# Antibody replacements at the surface of copper resistance protein C

A phenylalanine on a short helix, next to a lysine, marks the site studied here on *Escherichia coli* copper resistance protein C. The binder is an antibody Fv, numbered sequentially along each chain. All structures and binding effects are computed, not measured.

Target sequence: HPELKSSVPQADSAVAAPEKIQLNFSENLTVKFSGAKLTMTGMKGMSSHSPMPVAAKVAPGADPKSMVIIPREPLPAGTYRVDWRAVSSDTHPITGNYTFTVK

Starting Fv: VH: QVQLVQSGAEVKKPGASVKVSCKASGYTFTVYYINWVRQATGQGLEWMGWMDPGDGETGYAQKFQGRVTMTRNTSISTAYMELSSLRSEDTAVYYCARLPFRKSPNIFDDDLVWGQGTTVTVSS VL: QSVLTQPPSVSAAPGQKVTISCSGSSSNSGGILAYWYQQLPGTAPKLLIYSNDERASGIPDRFSGSKSGTSATLGITGLQTGDEADYYCGTLDLSVDDSYVFGGGTKLTVL

The predicted pose of the binder on its target:
């Protein structure tokens, strides 16, 4: 089963707005069945905020064990959740999630 | 309350074109791809193609290449499907739907919704 | 384009169990991820099962999905007359980039 080994931005980190979000897995992906969802879960300075889906595309990474999320617009400051689904050759989908913050 | 609401029934003559609209509500229109599917009376579902509302990119089933155009107007959260050079075998109910698609959140769980359908009748 | 084959019809009595199969027609078209849709008479399809075996929100647990080798199966237990419908499987077509394919559909009759 594929496992998420690392990400850029790293889980639970606070970073400057990234141009892309990279997910690195333990094994090669069938990217056609793999995907990710990016959600803004909080805005800077707001104590109450409904989750907002972020328009993005998912593409293969340079490494066959990786995929990238490319936001359509620059990410404003806030908290973000990544939900991912990874499929390797002939296996069932494996899902997971993590968060990061944009300063 | 994710909802796709389609335009009303159409009656067309052979050789004409039809343009069906699909208005989205209850979600961020540009995030999820829209697919078009048709169903002739008593027949199964036939996938026609997809459209990315974010940038207007499309991919069409080979059978419809050259006859179908899928577009959108993001300011009113509306997708369109236009089918030209109509024939009697194009008589069908046409649906817009959020179907699974690898490059967007459509691949996840129950975000897959269908419009109510638009009946297009092609007769002389 | 890949072909997904379903039996044209199945039937069973109220309270009984039925299964509906969905199989690819070529060696490379068995589908990794099957989706199941219910179409009640005169209505648009609705999602029952996604990703082989996950139930859509609001779908009772008497509906189940599974995959074995190159085929997927929809199971319905405790059949009710309201389950009479057409059932379709669907998947992303592995042989054609960015395309989708449906099975031919199965009419369920509850006798």
């Amino acid at each position: 089963h594929p496992e998420l080994k690392s990400s850029v931005p790293q889980a639970d980190s606070a970073v400057a707005a990234p141009e892309k979000i990279q997910l690195n897995f333990s094994e090669n992906l069938t990217v056609k069945f793999s995907g990710a969802k990016l959600t803004m879960t909080g805005m800077k300075g707001m104590s109450s905020h409904s989750p907002m889906p972020v328009a993005a595309k998912v593409a293969p990474g340079a490494d066959p064990k990786s995929m990238v999320i490319i936001p359509r617009e620059p990410l404003p400051a806030g908290t973000y959740r990544v939900d991912w689904r990874a499929v390797s050759s002939d296996t069932h989908p494996i899902t997971g999630n993590y968060t990061f913050t944009v300063k | 309350q994710v909802q796709l609401v389609q335009s009303g029934a159409e009656v067309k003559k052979p050789g004409a074109s039809v343009k069906v609209s699909c208005k989205a509500s209850g979600y961020t229109f540009t995030v999820y791809y829209i697919n078009w599917v048709r169903q002739a009376t008593g027949q199964g579902l036939e996938w026609m193609g997809w459209m990315d509302p974010g940038d207007g990119e499309t991919g069409y089933a080979q059978k419809f290449q050259g006859r179908v155009t899928m577009t959108r107007n993001t300011s009113i959260s509306t997708a369109y499907m236009e089918l030209s050079s109509l024939r009697s075998e194009d008589t069908a109910v046409y649906y817009c739907a959020r179907l699974p698609f690898r490059k967007s959140p459509n691949i996840f769980d129950d975000d897959l919704v269908w419009g109510q359908g638009t009946t297009v009748t092609v007769s002389s | 384009q890949s072909v997904l084959t379903q039996p044209p019809s199945v039937s069973a009595a109220p309270g009984q169990k039925v299964t509906i199969s969905c199989s690819g027609s070529s060696s490379n078209s068995g589908g990794i991820l099957a989706y199941w849709y219910q179409q009640l008479p005169g209505t648009a399809p609705k999602l029952l099962i996604y990703s082989n075996d996950e139930r859509a929100s609001g779908i009772p647990d008497r509906f189940s999905g599974s995959k074995s080798g190159t085929s997927a199966t929809l199971g319905i237990t405790g059949l009710q007359t309201g389950d009479e419908a057409d059932y379709y499987c669907g998947t992303l077509d592995l042989s054609v980039d960015d395309s989708y394919v449906f099975g031919g559909g199965t009419k369920l009759t509850v006798l």

## Heavy p.Asp52Gln/p.Asp55Phe

Both aspartates form salt bridges with target Lys57 and Arg72. Predicted binding is essentially unchanged, and the parent sequence stays. Gln52 makes no steady contact, while Phe55 lies against target Ala56, Lys57 and Arg72, perhaps offsetting the lost charge pairs.

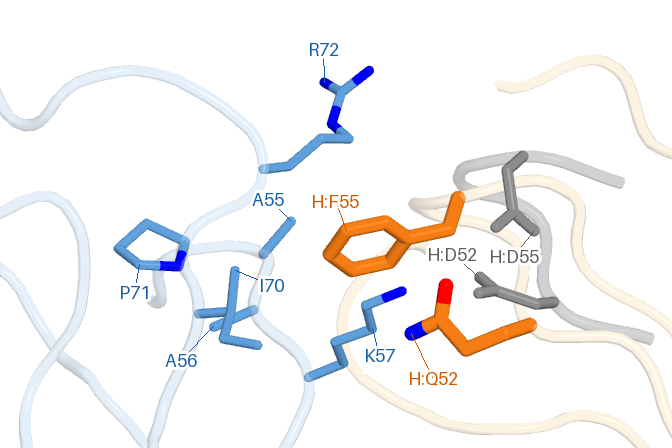
Heavy p.Asp52Gln/p.Asp55Phe near target Lys57 and Arg72, with old side chains gray, new ones orange and target residues blue. Here and below, any dashes link polar atoms that lie close in one sampled model; the text goes by what most predictions agree on, which may be fewer bonds.

## Heavy p.Arg102Trp / light p.Ile32Met

Arg102 rests against target Lys32; Ile32 grazes target Phe33 and Thr91. This candidate greatly outperforms in silico and becomes the parent sequence. Trp102 spans target Val31, Lys32, Val58, Ala59 and Pro60, while Met32 remains peripheral. The broad indole probably suits this largely nonpolar patch, although neither replacement is tested alone.

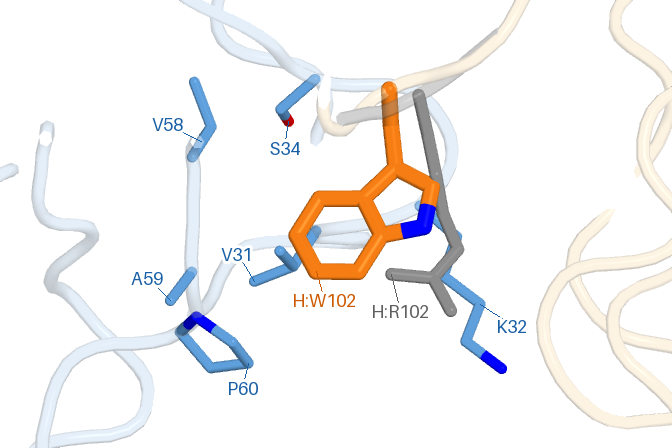
Heavy p.Arg102Trp with target Val31, Lys32 and Val58 through Pro60.

## Heavy p.Phe108Ile / light p.Leu33Val

Phe108 covers target Gly35 through Lys37 and Asp83 through Arg85; Leu33 touches target Phe33 and Arg85. Predicted binding is improved, and both replacements carry forward. Ile108 covers the same strands, Val33 meets target Phe33 and Pro93, and light Tyr35 gains a hydrogen bond to target Arg85. Smaller side chains may let neighbors settle closer.

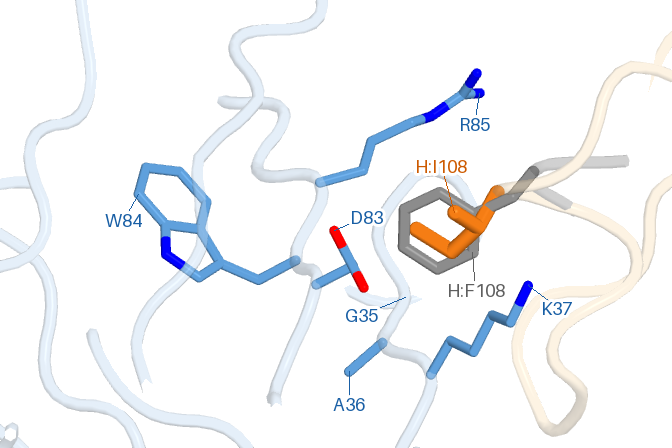
Heavy p.Phe108Ile with target Gly35 through Lys37 and Asp83 through Arg85.

## Heavy p.Asp52Ile / light p.Ser51Asn

Asp52 pairs with target Lys57, and Ser51 hydrogen-bonds to target Arg85. The replacements are predicted to destabilize the complex severely and are discarded. No reliable pose emerges, so contacts cannot explain the loss.

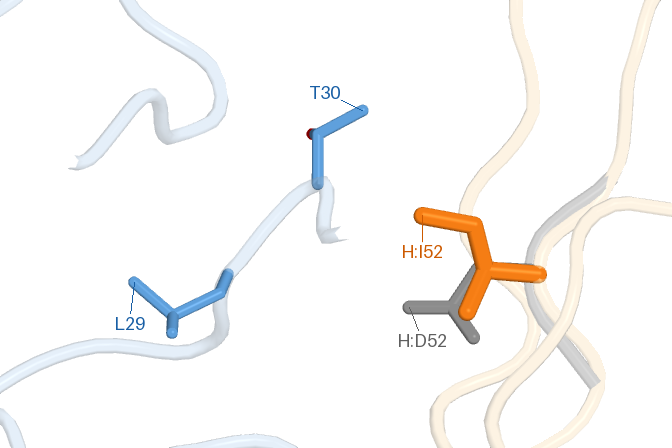
Heavy p.Asp52Ile near target Leu29 and Thr30, with the old binder overlaid on the new pose.

## Light p.Met32Phe/p.Val33Leu

Met32 skims target Phe33 and Thr91, while Val33 contacts target Phe33 and Pro93. The candidate performs comparably in silico and is not adopted. Both new residues keep the same partners, suggesting some tolerance for bulk in this background.

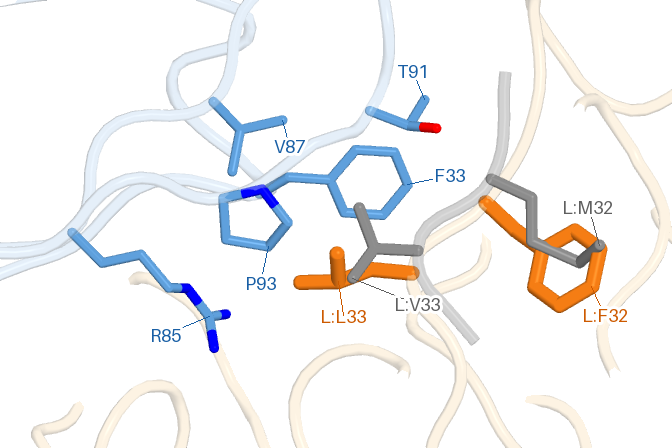
Light p.Met32Phe/p.Val33Leu with target Phe33, Thr91 and Pro93.

## Heavy p.Lys103Leu / light p.Val33Leu

Lys103 shares a backbone hydrogen bond with target Val58; Val33 touches target Phe33 and Pro93. This candidate is expected to be a much weaker binder and is dropped. Those contacts survive, but heavy Trp102 loses target Ala59. Because the previous candidate tolerates light Leu33, losing the lysine is the likelier cause, though the mechanism is unclear.

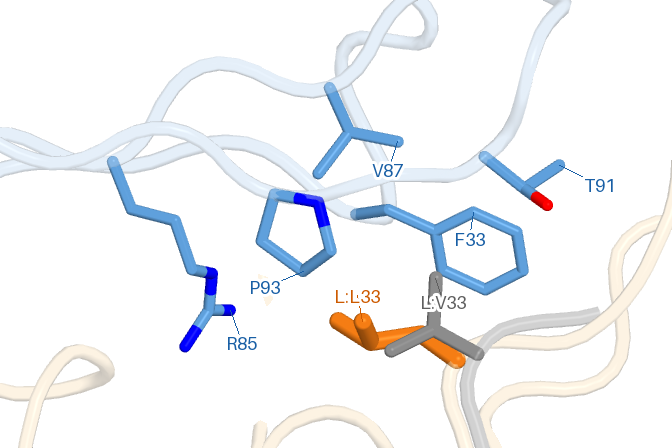
Light p.Val33Leu with target Phe33, Arg85 and Pro93.

## Heavy p.Asp52Thr / light p.Asn52Thr

Heavy Asp52 bridges to target Lys57, and light Asn52 hydrogen-bonds to the backbone of target Thr91. Predicted binding is sharply reduced, leaving the parent sequence in place. The Fv cannot be placed reliably. Either polar contact may matter, although the earlier candidate with heavy Gln52 suggests the aspartate is not always required.

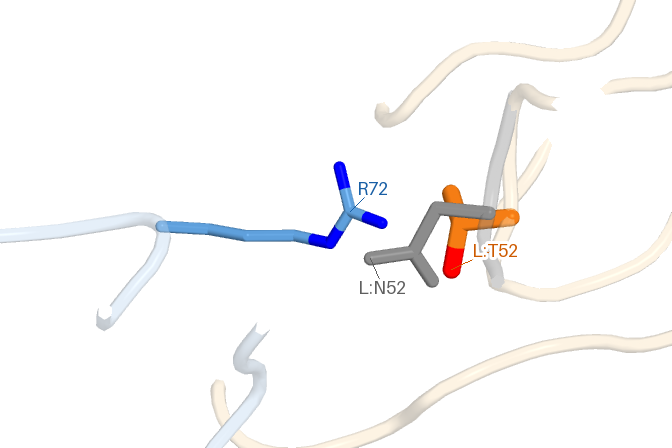
Light p.Asn52Thr near target Arg72, with the old binder overlaid on the new pose.

## Heavy p.Pro105Thr / light p.Leu94Tyr

Pro105 lies against target Lys37, and Leu94 against target Lys32 and Phe33. The candidate markedly underperforms in silico and is set aside. Both positions retain their partners, and Tyr94 adds a hydrogen bond to the target Lys32 backbone. However, heavy Trp102 loses target Val31 and Ala59, possibly because removing proline reshapes its loop.

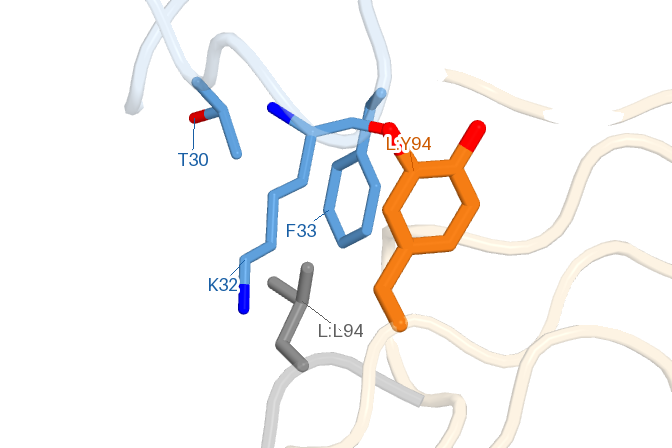
Light p.Leu94Tyr with target Thr30, Lys32 and Phe33.

## Heavy p.Trp102Pro/p.Ile108Trp

Trp102 covers the patch around target Val58, while Ile108 spans the strands bearing target Lys37 and Arg85. The pair is predicted to diminish binding greatly and is not kept. Pro102 reaches only target Lys32; Trp108 leaves target Gly35 and Ala36 and reaches Thr95. Lost nonpolar coverage and excess bulk over the strands could both contribute.

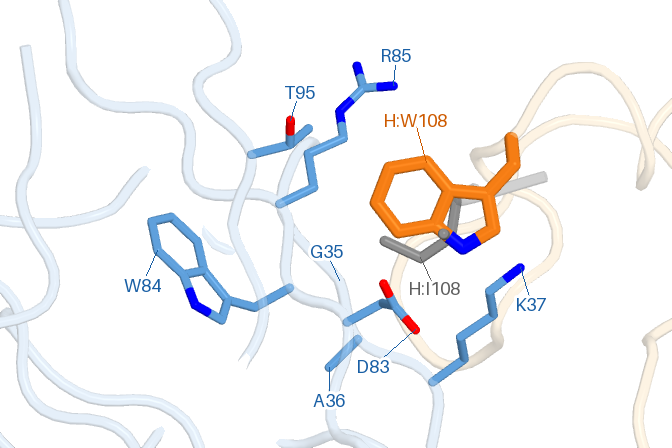
Heavy p.Ile108Trp with target Lys37, Asp83, Arg85 and Thr95.

## Heavy p.Ile108Phe / light p.Leu92Trp

Ile108 sits across those same strands, and Leu92 touches target Phe33. Together the replacements are predicted to boost binding, giving a new parent sequence. Trp92 engages both target Lys32 and Phe33. The restored Phe108 touches only target Asp83, while heavy Asp111 gains a salt bridge to target Lys37. Wider aromatic coverage of the helix may help, but its effect is not isolated.

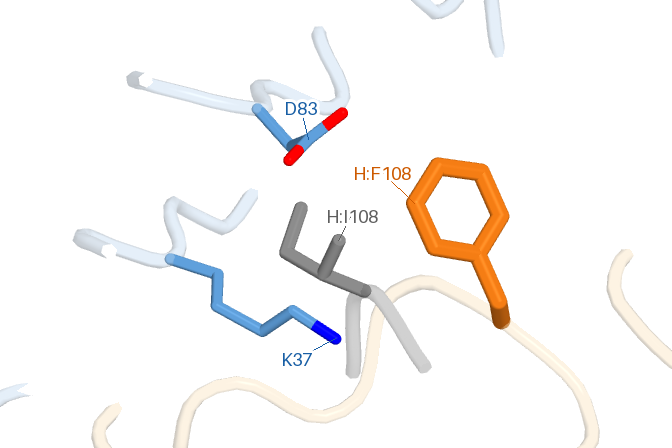
Heavy p.Ile108Phe near target Lys37 and Asp83, with the old binder overlaid on the new pose.

## Heavy p.Thr28Val/p.Val31Trp

Thr28 brushes target Met52 and Pro53; heavy Val31 contacts target Pro53, Val54 and Ala55. Predicted binding is greatly reduced, so neither replacement stays. Val28 has no stable partner and Trp31 loses target Val54, suggesting that this stretch suits a compact side chain.

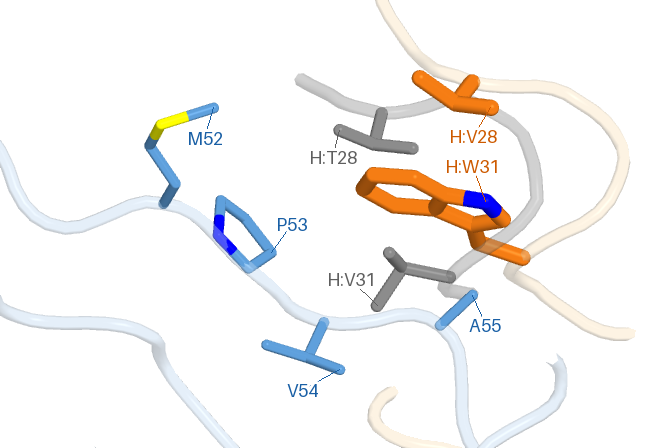
Heavy p.Thr28Val/p.Val31Trp with target Met52 through Ala55.

## Heavy p.Phe108Asn / light p.Asp97Lys

Phe108 touches target Asp83, and Asp97 forms a salt bridge with target Lys32. Expected to be a far weaker binder, this candidate is discarded. Its pose is uncertain, but repulsion between lysines and loss of a hydrophobic side chain are plausible causes.

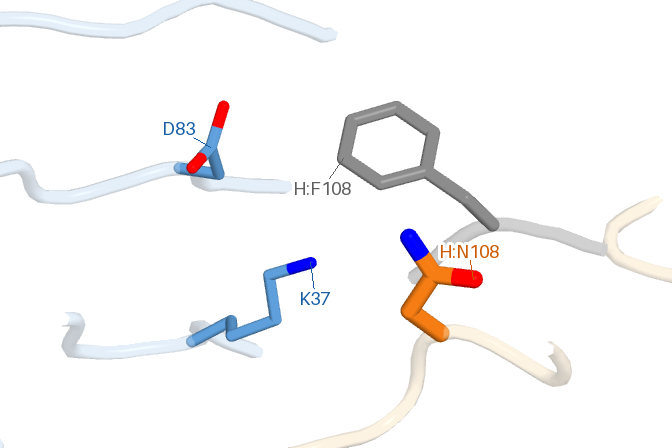
Heavy p.Phe108Asn with target Lys37 and Asp83.

## Light p.Gly31Met/p.Ser51Gln

Gly31 lightly contacts target Phe33 and Thr91; Ser51 sits against target Pro93. The candidate underperforms in silico by a wide margin and is dropped. Met31 finds no lasting contact. Gln51 hydrogen-bonds to target Arg85, but heavy Asn106 loses its bond to that arginine and heavy Asp111 its salt bridge. The longer side chains may displace the heavy loop.

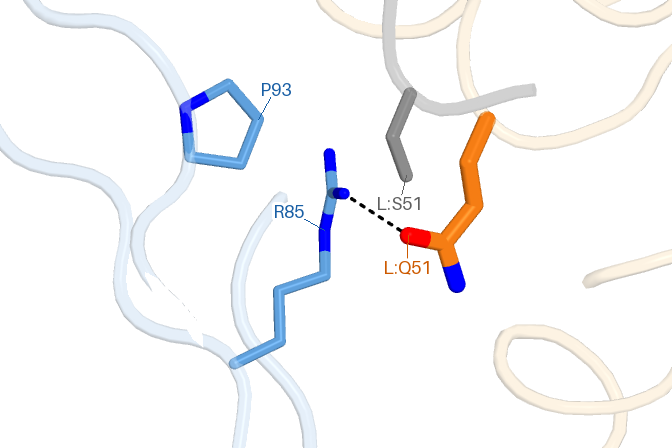
Light p.Ser51Gln with target Arg85 and Pro93.

## Heavy p.Asn106Glu / light p.Met32Leu

The Asn106 backbone hydrogen-bonds to target Arg85, while Met32 grazes target Phe33 and Thr91. This pair is predicted to destabilize the complex substantially, and the parent sequence stands. Glu106 lacks a steady partner, Leu32 stays peripheral, and light Trp92 loses target Lys32 and Phe33. The damage therefore seems partly indirect.

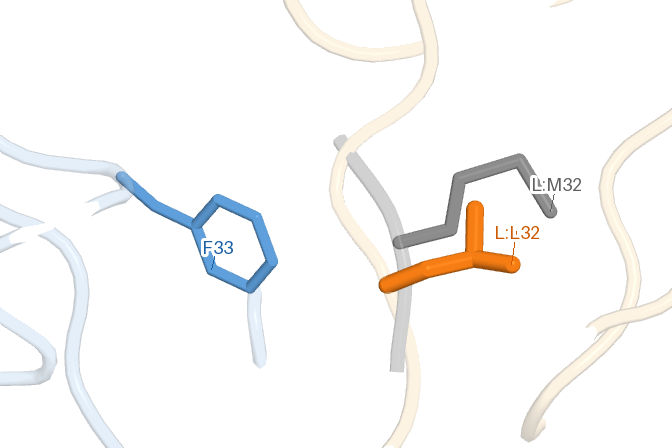
Light p.Met32Leu with target Phe33.

## Light p.Met32Ile/p.Val33Leu

Met32 skims target Phe33 and Thr91, and Val33 meets target Phe33 and Pro93. Restoring both starting residues is predicted to diminish binding sharply, and neither is kept. Both touch target Phe33, but Leu33 misses target Pro93 and heavy Asn106 loses its bond to target Arg85. Since light Leu33 is tolerated earlier, its fit may depend on neighbors such as light residues 32 and 92.

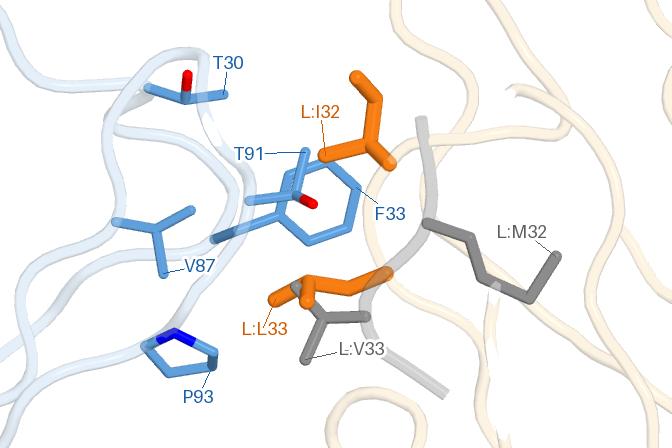
Light p.Met32Ile/p.Val33Leu with target Phe33, Thr91 and Pro93.

## The resulting design

The best design carries heavy p.Arg102Trp and light p.Ile32Met/p.Leu33Val/p.Leu92Trp. It far outperforms the starting Fv in silico, with a confidently predicted interface.

Final Fv: VH: QVQLVQSGAEVKKPGASVKVSCKASGYTFTVYYINWVRQATGQGLEWMGWMDPGDGETGYAQKFQGRVTMTRNTSISTAYMELSSLRSEDTAVYYCARLPFWKSPNIFDDDLVWGQGTTVTVSS VL: QSVLTQPPSVSAAPGQKVTISCSGSSSNSGGMVAYWYQQLPGTAPKLLIYSNDERASGIPDRFSGSKSGTSATLGITGLQTGDEADYYCGTWDLSVDDSYVFGGGTKLTVL

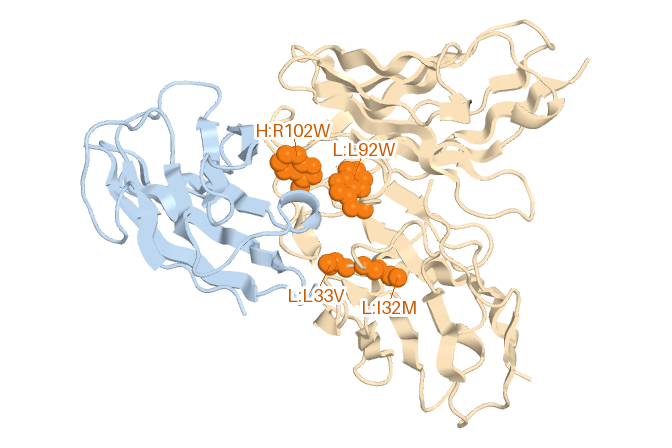
The final complex, with the target pale blue, the binder pale orange and side chains differing from the start as orange spheres.

## What the target wants from a binder

The predictions favor broad aromatic side chains around the target helix: heavy Trp102 over target Val31, Lys32, Ala59 and Pro60, and light Trp92 against target Lys32 and Phe33, alongside light Leu94. They favor compact residues at heavy 31, light 33 and light 51, and accept phenylalanine or isoleucine at heavy 108.

Acidic residues meet the target's positive charges: light Asp97 and Asp98 at target Lys32, heavy Asp111 at target Lys37, and heavy Asp52, Asp55 and Glu57 around target Lys57 and Arg72, where packing may partly substitute.

The predictions disfavor candidates that reverse the charge at light 97, put isoleucine or threonine at heavy 52, put tryptophan or asparagine at heavy 108, or alter heavy Lys103, Pro105 or Asn106. Because replacements are tested in pairs, each single-position preference remains an inference.